The surface covered by this minibinder lay around the active-site motif of a thioredoxin from Pseudomonadota. It was made up of a tryptophan, the glycine and proline at the start of a helix, and several neighboring loops.

Target sequence: MNDSLHIACPHCDAVNRVPASKLKSHPVCGKCKQALFQAQPLELTAANFQQHVTRNDIPVLVDFWAPWCGPCRMMAPAFAQAAHLLEPEMRLAKLNTEAEQALAGRFNIRSIPTLAIFRGGQEIARQPGAMDATNIVRWARSQI

Starting binder: MTEVEVLEDISEDLRVLGYRIFRDLHRAAKKSGDKEFKKEVESLQDEYWAFYYAIEGIKLRKKQ

In silico complex, binder last:
């Protein structure tokens, strides 16, 4: 039976086929040789957004933020901590709404920070407002 | 509406309006390169978010 998952590399965007049984065994990208999971939120841009949202077989949790946003900066350590707790179950990523104004506009982001979960190319959940790491993890797990 | 429901509506409105205001002000400051204007915007947003967190604080206490 097919137990493989497709995992987009956060460093070079290559799609990797990883056996589900090996997901927690520190898989490396076949193209760039870097670890697929380093508990470091991926930076999403217009160039790589579609690849990571549609070509991952694990959910992607996205933090929509901006450099000038105080509440966003306050949440950043909590979001990074959540990556340690949620990987490899989920990919955590950040989208800078100042750098990606058109892309952020496509999702009708009305406030920041906003967390959204994508699965199979679809937004399945959204939560505006800052959360601590415990609440980020609890909320994210409750949605999948 | 309950007090918590009113406070949550206000919190949402503040998040939405604050995003619009400070997005536009920061973009204007970046475009002009005016460092004093940027400092004024940062001071203003600190006051705005302090008010927002005061509302959140009242809401949290009412939920307890």
């Amino acid at each position: 039976m097919n137990d493989s998952l497709h995992i987009a590399c956060p460093h070079c965007d290559a799609v990797n086929r990883v056996p589900a049984s090996k997901l927690k065994s520190h898989p490396v990208c076949g193209k760039c040789k870097q670890a697929l999971f380093q508990a470091q939120p991926l930076e999403l841009t217009a160039a790589n957004f579609q690849q990571h949202v549609t070509r991952n077989d694990i959910p992607v949790l996205v933090d929509f933020w901006a450099p000038w946003c105080g509440p966003c900066r306050m949440m950043a350590p909590a979001f990074a901590q959540a990556a340690h707790l949620l990987e490899p179950e989920m990919r955590l990523a950040k989208l800078n709404t100042e750098a990606e104004q058109a892309l952020a506009g496509r999702f009708n982001i009305r406030s920041i920070p906003t967390l959204a979960i994508f699965r199979g190319g679809q937004e399945i959940a959204r939560q505006p407002g800052a959360m601590d790491a415990t609440n980020i993890v609890r909320w994210a797990r409750s949605q999948i | 509406m309950t007090e918590v429901e009113v406070l949550e509506d206000i919190s949402e409105d503040l998040r939405v309006l604050g995003y619009r205001i400070f997005r536009d002000l920061h973009r204007a400051a970046k475009k002009s390169g005016d460092k004093e204007f940027k400092k004024e915007v940062e001071s203003l947003q600190d006051e705005y978010w302090a008010f927002y967190y005061a509302i959140e604080g009242i809401k949290l206490r009412k939920k307890q």

Nothing was tested at the bench, so all the structures and effects on binding here are a model's predictions.

At the start, the binder's first helix set Y19, F22, R23 and H26 against target W68, with R15 and R27 making contacts on either side. Its second helix supplied Q45, W49 and Y53. Each variant was built from, and compared with, the best design so far, called the working design.

The first variant changed R to Y at positions 15 and 27, and was expected to be a much weaker binder. Binder R15 had rested on target G129, while R27 formed a salt bridge with E98 and a hydrogen bond to Q101. With both positive charges replaced by rings, the model could not place the binder reliably. Either mutation could have been responsible.

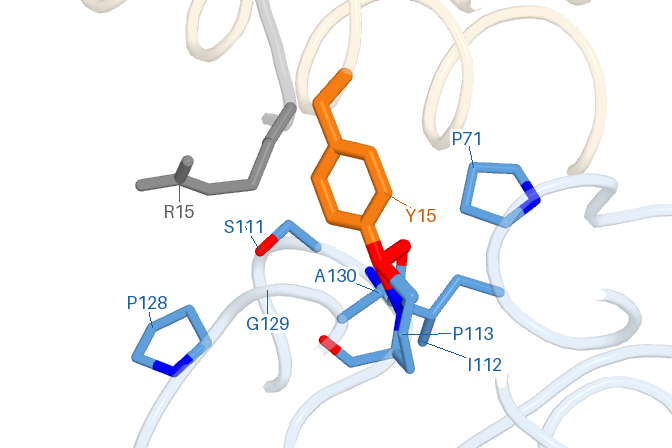
R to Y at position 15 near target P128 and G129, with the old side chain gray, the new one orange and target residues blue. Dashes in these pictures mark polar contacts in a single prediction; the discussion ignores those that don't recur across predictions.

Y to W at position 19 was predicted to diminish binding. Binder Y19 had lain between target W68 and the loop from I109 to I112. Tryptophan kept most of those contacts and reached T97 but lost I109, so the larger ring may have sat less well against the loop in this setting.

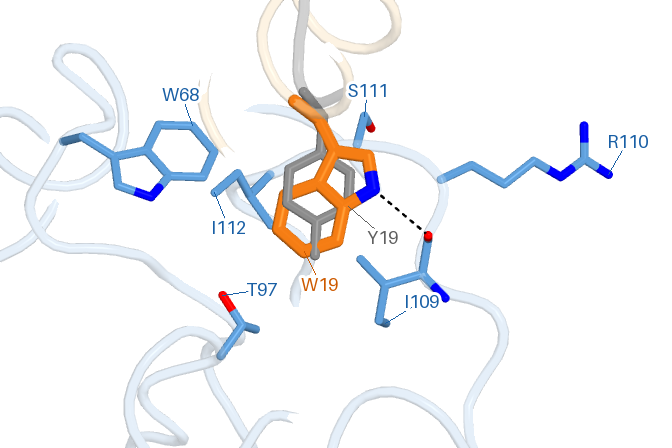
Y to W at position 19, with target W68, T97 and I109 to I112.

Combining F to Y at position 22 with Q to K at position 45 was predicted to be very harmful. Binder F22 had leaned on target W68, and Q45 had hydrogen-bonded to that residue's backbone. Adding a hydroxyl and a charge around the tryptophan left no trustworthy complex to inspect.

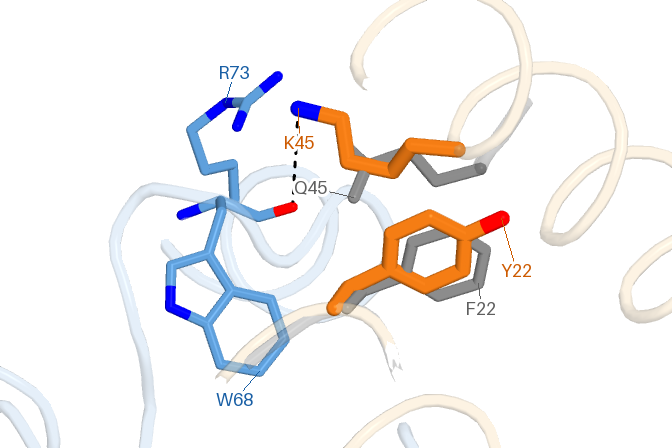
F to Y at position 22 and Q to K at position 45, with target W68 and R73.

R to I at position 15, together with Y to D at position 19, was predicted to diminish binding sharply. The binder's placement became uncertain. A short, charged aspartate seems a poor substitute for a ring between target W68 and I112, although the isoleucine replacing the arginine at G129 may also have mattered.

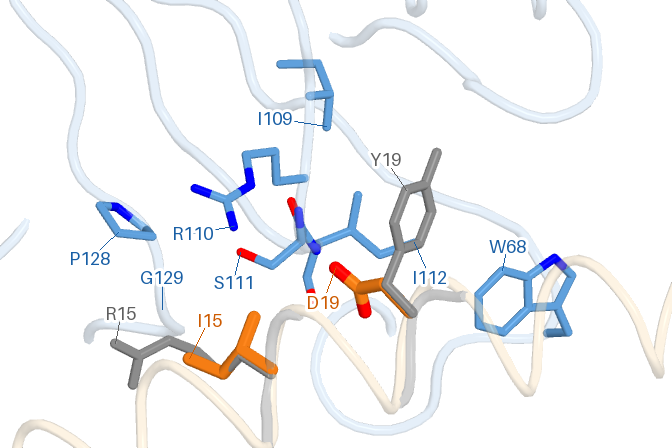
R to I at position 15 and Y to D at position 19, laid onto the earlier pose beside target W68, I112 and G129.

A variant with Y to H at position 19 and F to W at position 22 was expected to be a weaker binder. Histidine touched target W68 and C69 but none of the I109 to I112 loop, and the new tryptophan only grazed W68. Binder R27 also stopped packing against Q101. A new salt bridge between binder D46 and target R73 apparently did not make up for these losses.

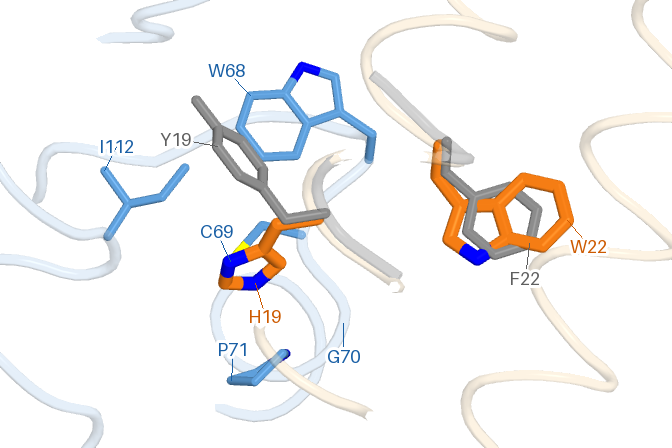
Y to H at position 19 and F to W at position 22, with the old binder laid onto the new pose near target W68 and C69.

R to L at position 27 was predicted to boost binding. Leucine gave up the salt bridge to target E98 and the hydrogen bond to Q101, keeping only packing against Q101. Elsewhere, binder V16 gained contact with target S111 and W49 with C69, while Q45 lost its hydrogen bond to W68. Exposed salt bridges compete with water and often contribute little, so losing this one may have been a small price for better seating elsewhere. This variant became the working design.

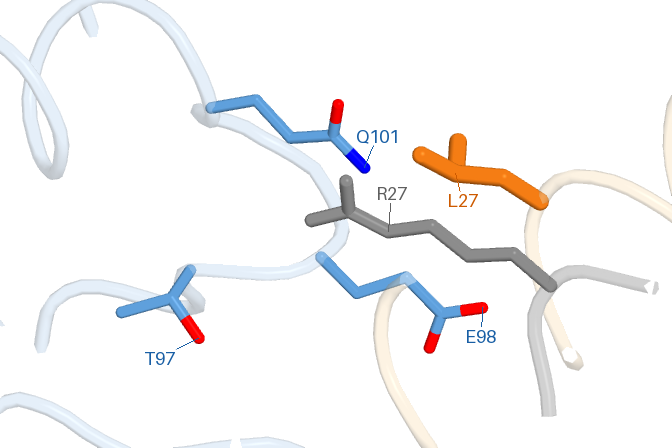
R to L at position 27, with target T97, E98 and Q101.

Changing R to P at position 23 and W to K at position 49 was predicted to be very harmful. No dependable pose emerged. Binder R23 had touched target W68, and a proline there could disrupt the first helix. W49 had covered C69, G70 and P71 and hydrogen-bonded to the W68 backbone, a job poorly suited to a flexible, charged lysine.

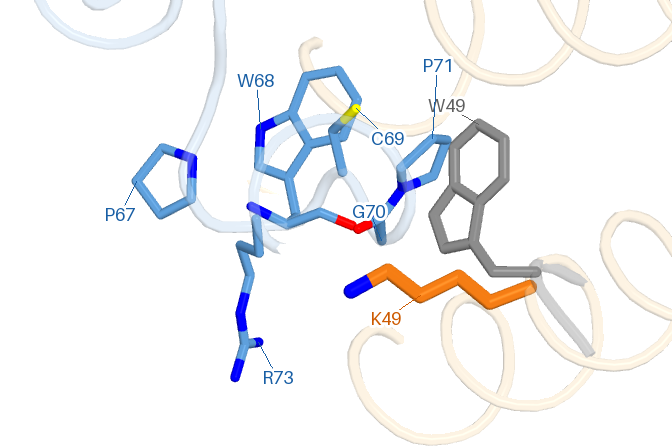
W to K at position 49, laid onto the earlier pose beside target W68 to P71.

Y to W at position 19, now paired with Y to F at position 53, gave what was expected to be a stronger binder. This time W19 reached target T97 while keeping all the tyrosine's contacts, and it hydrogen-bonded to the backbone of I109. F53 lacked the hydroxyl that had bonded to the G70 backbone but still packed against G70, P71 and M74. Binder W49 added packing on target W68, and V16 drew back from S111.

The same tryptophan had been predicted to hurt in the starting design, so its value may depend on L27, F53 or both. No variant separated the two new mutations, and both joined L27 in the working design.

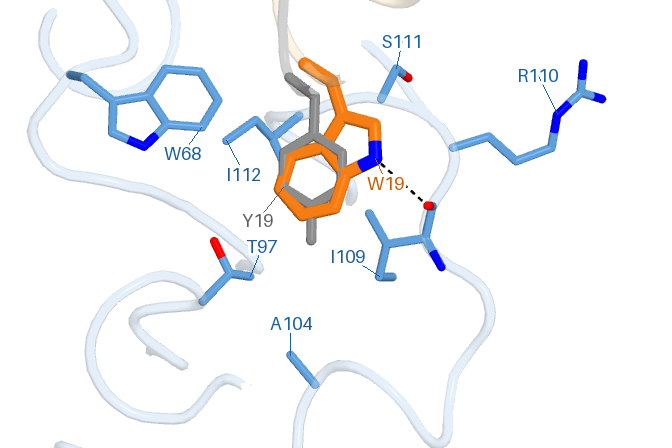
Y to W at position 19, with target W68, T97 and I109 to I112.

V to I at position 16 with H to Y at position 26 was predicted to diminish binding greatly. Binder V16 had only brushed target R110 and S111, whereas H26 lay against W68. Both side chains grew, and the model no longer settled on a convincing arrangement.

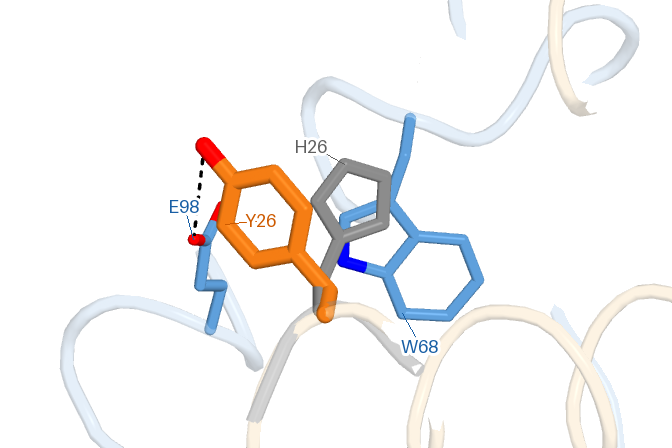
H to Y at position 26, with target W68 and E98.

W to Y at position 49 was predicted to be very harmful. Tryptophan had spanned target W68 through P71, but tyrosine touched only P71. The hydrogen bond from position 49 to the W68 backbone vanished too, although binder Q45 regained its own. An aromatic ring was apparently not enough, and the site seemed to need the breadth and NH group of tryptophan's indole.

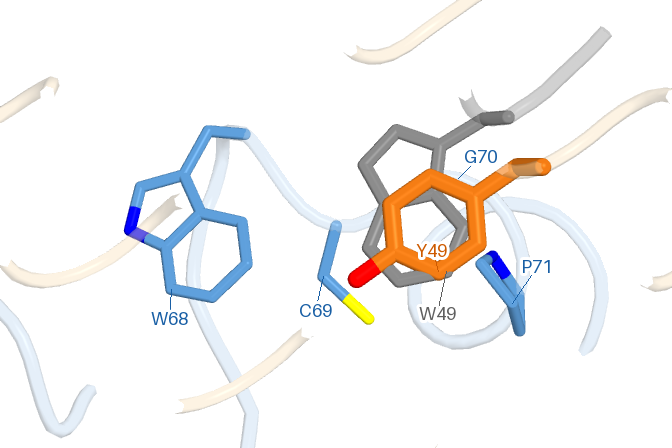
W to Y at position 49, with target W68, C69, G70 and P71.

With H to Y at position 26 as its only mutation, the design was expected to be a far weaker binder. Replacing the histidine beside target W68 was thus enough to make the pose unreliable, without any change at position 16. Its compact, polar ring may suit that spot better, but there were no dependable contacts to show why.

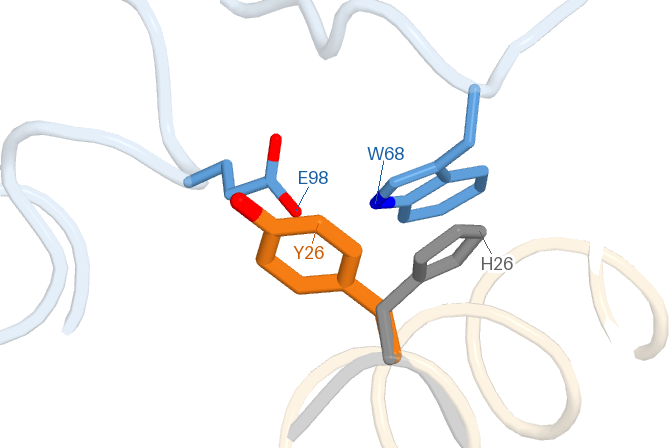
H to Y at position 26, laid onto the earlier pose near target W68 and E98.

R to K at position 15 plus Q to W at position 45 was predicted to diminish binding severely. Lysine preserved the charge of the binder residue at target G129, while tryptophan added considerable bulk where Q45 had touched W68. The resulting complex was too uncertain to show which change mattered.

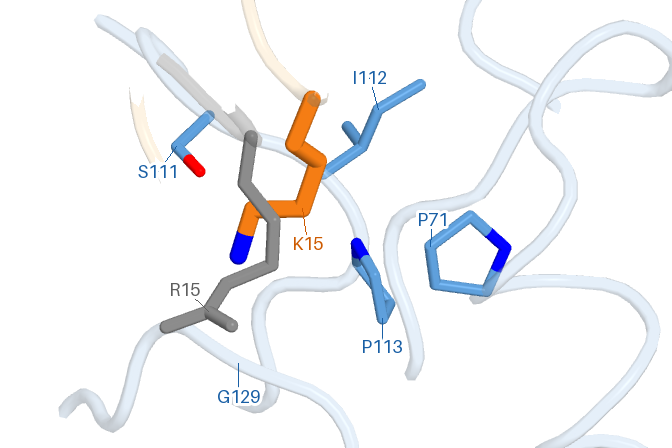
R to K at position 15, with target I112, P113 and G129.

Pairing H to Y at position 26 with L to R at position 27 was predicted to be highly harmful. Binder L27 had made only slight contact with target Q101. Restoring the arginine that once paired with E98 did not rescue the tyrosine variant, which again had no credible placement.

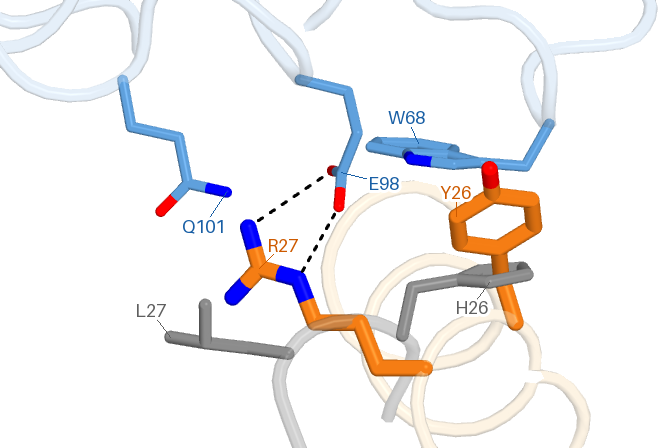
H to Y at position 26 and L to R at position 27, with target W68, E98 and Q101.

F to H at position 53 was expected to make a weaker binder. Histidine still met target P71 and M74 but lost G70. Proline and methionine offer a largely nonpolar surface, which the smaller, more polar ring probably covered less well.

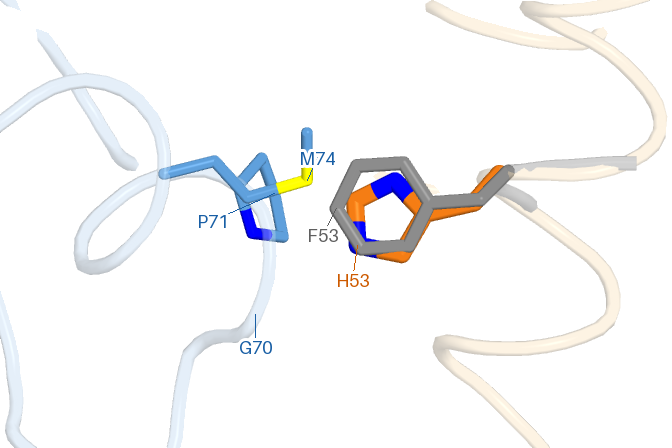
F to H at position 53, with target G70, P71 and M74.

H to Y at position 26 with W to Y at position 49 was predicted to diminish binding greatly, as each had alone. Here Y26 did pack against target W68, but Y49 again reached only P71. Binder W19 lost both T97 and its hydrogen bond to I109, and R15 shifted from target G129 to P128. New contacts from binder R23 and Q45 to W68 seemingly could not compensate.

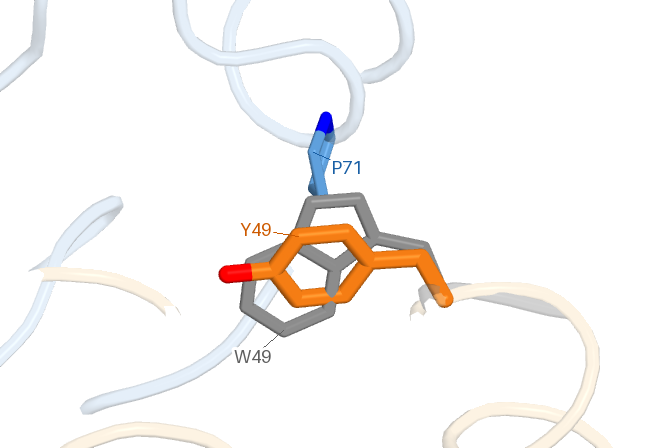
W to Y at position 49, with the old binder laid onto the new pose beside target P71.

H to R at position 26 alongside W to V at position 49 was predicted to be very harmful. The model found no pose it could trust. Two binder rings beside target W68 had been removed, and valine could neither span the stretch to P71 nor offer a side-chain hydrogen bond.

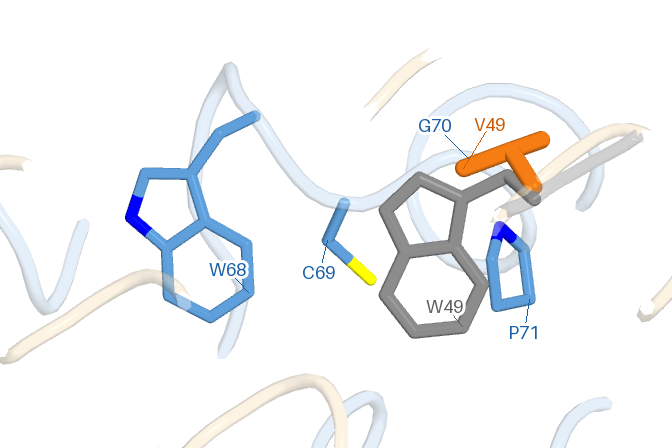
W to V at position 49, laid onto the earlier pose near target W68 to P71.

Y to L at position 52 was expected to give a much weaker binder. Binder Y52 had rested against target P71, and with leucine the docking became doubtful. Proline stacks well on aromatic faces, so the flat ring may have mattered more than hydrophobicity alone.

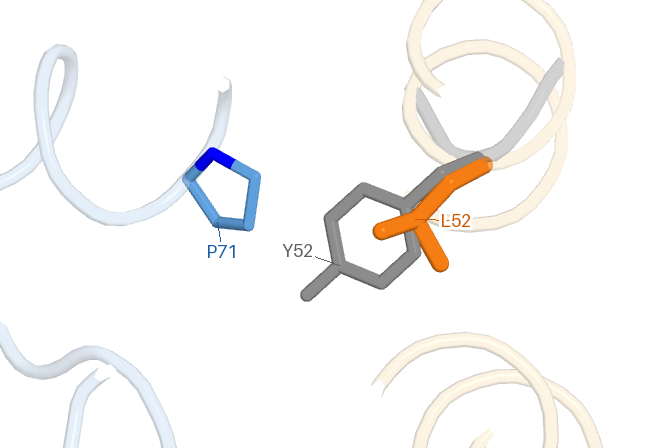
Y to L at position 52, laid onto the earlier pose beside target P71.

R to G at position 15 was predicted to diminish binding drastically. It removed the side chain that touched target G129 and left the binder without a reliable position. That lone contact hardly explains so large an effect, though glycine may also have destabilized the helix.

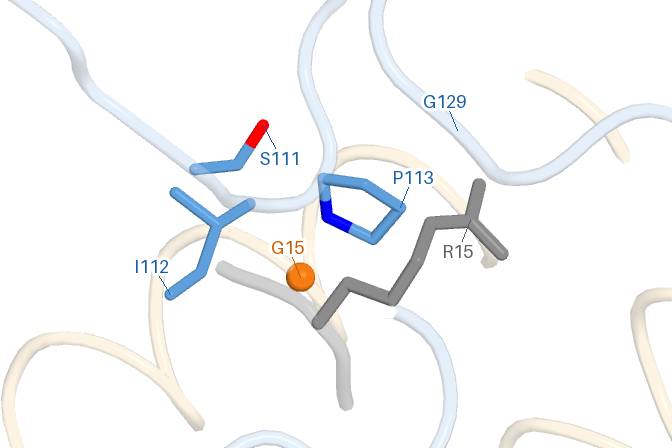
R to G at position 15, with target S111, I112, P113 and G129.

The best design overall carried Y to W at position 19, R to L at position 27 and Y to F at position 53. It was expected to be a much stronger binder than the starting design, and its interface was modelled with confidence.

Final binder: MTEVEVLEDISEDLRVLGWRIFRDLHLAAKKSGDKEFKKEVESLQDEYWAFYFAIEGIKLRKKQ

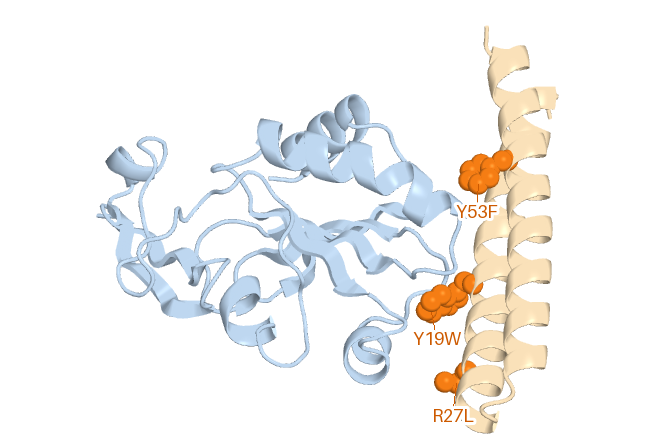
The whole final complex, with the target pale blue, the binder pale orange and side chains that differ from the start as orange spheres.

For this target, the predictions favor aromatic side chains gathered around W68 and P71. Binder position 49 wants tryptophan, covering that stretch and hydrogen-bonding to the W68 backbone. Position 19 wants a large ring between target W68 and the I109 to I112 loop, with tryptophan favored in the company of L27 and F53. Binder Y52 and F53 cover target P71, while F22, H26 and Q45 flank W68, although positions 22 and 45 were only changed alongside others.

The predictions also favor keeping the binder's arginine at position 15, and prefer leucine at 27 to a salt bridge with target E98. They argue against tyrosine at 26 or 49, glycine at 15, leucine at 52, and trading the large interface rings for smaller polar or charged side chains.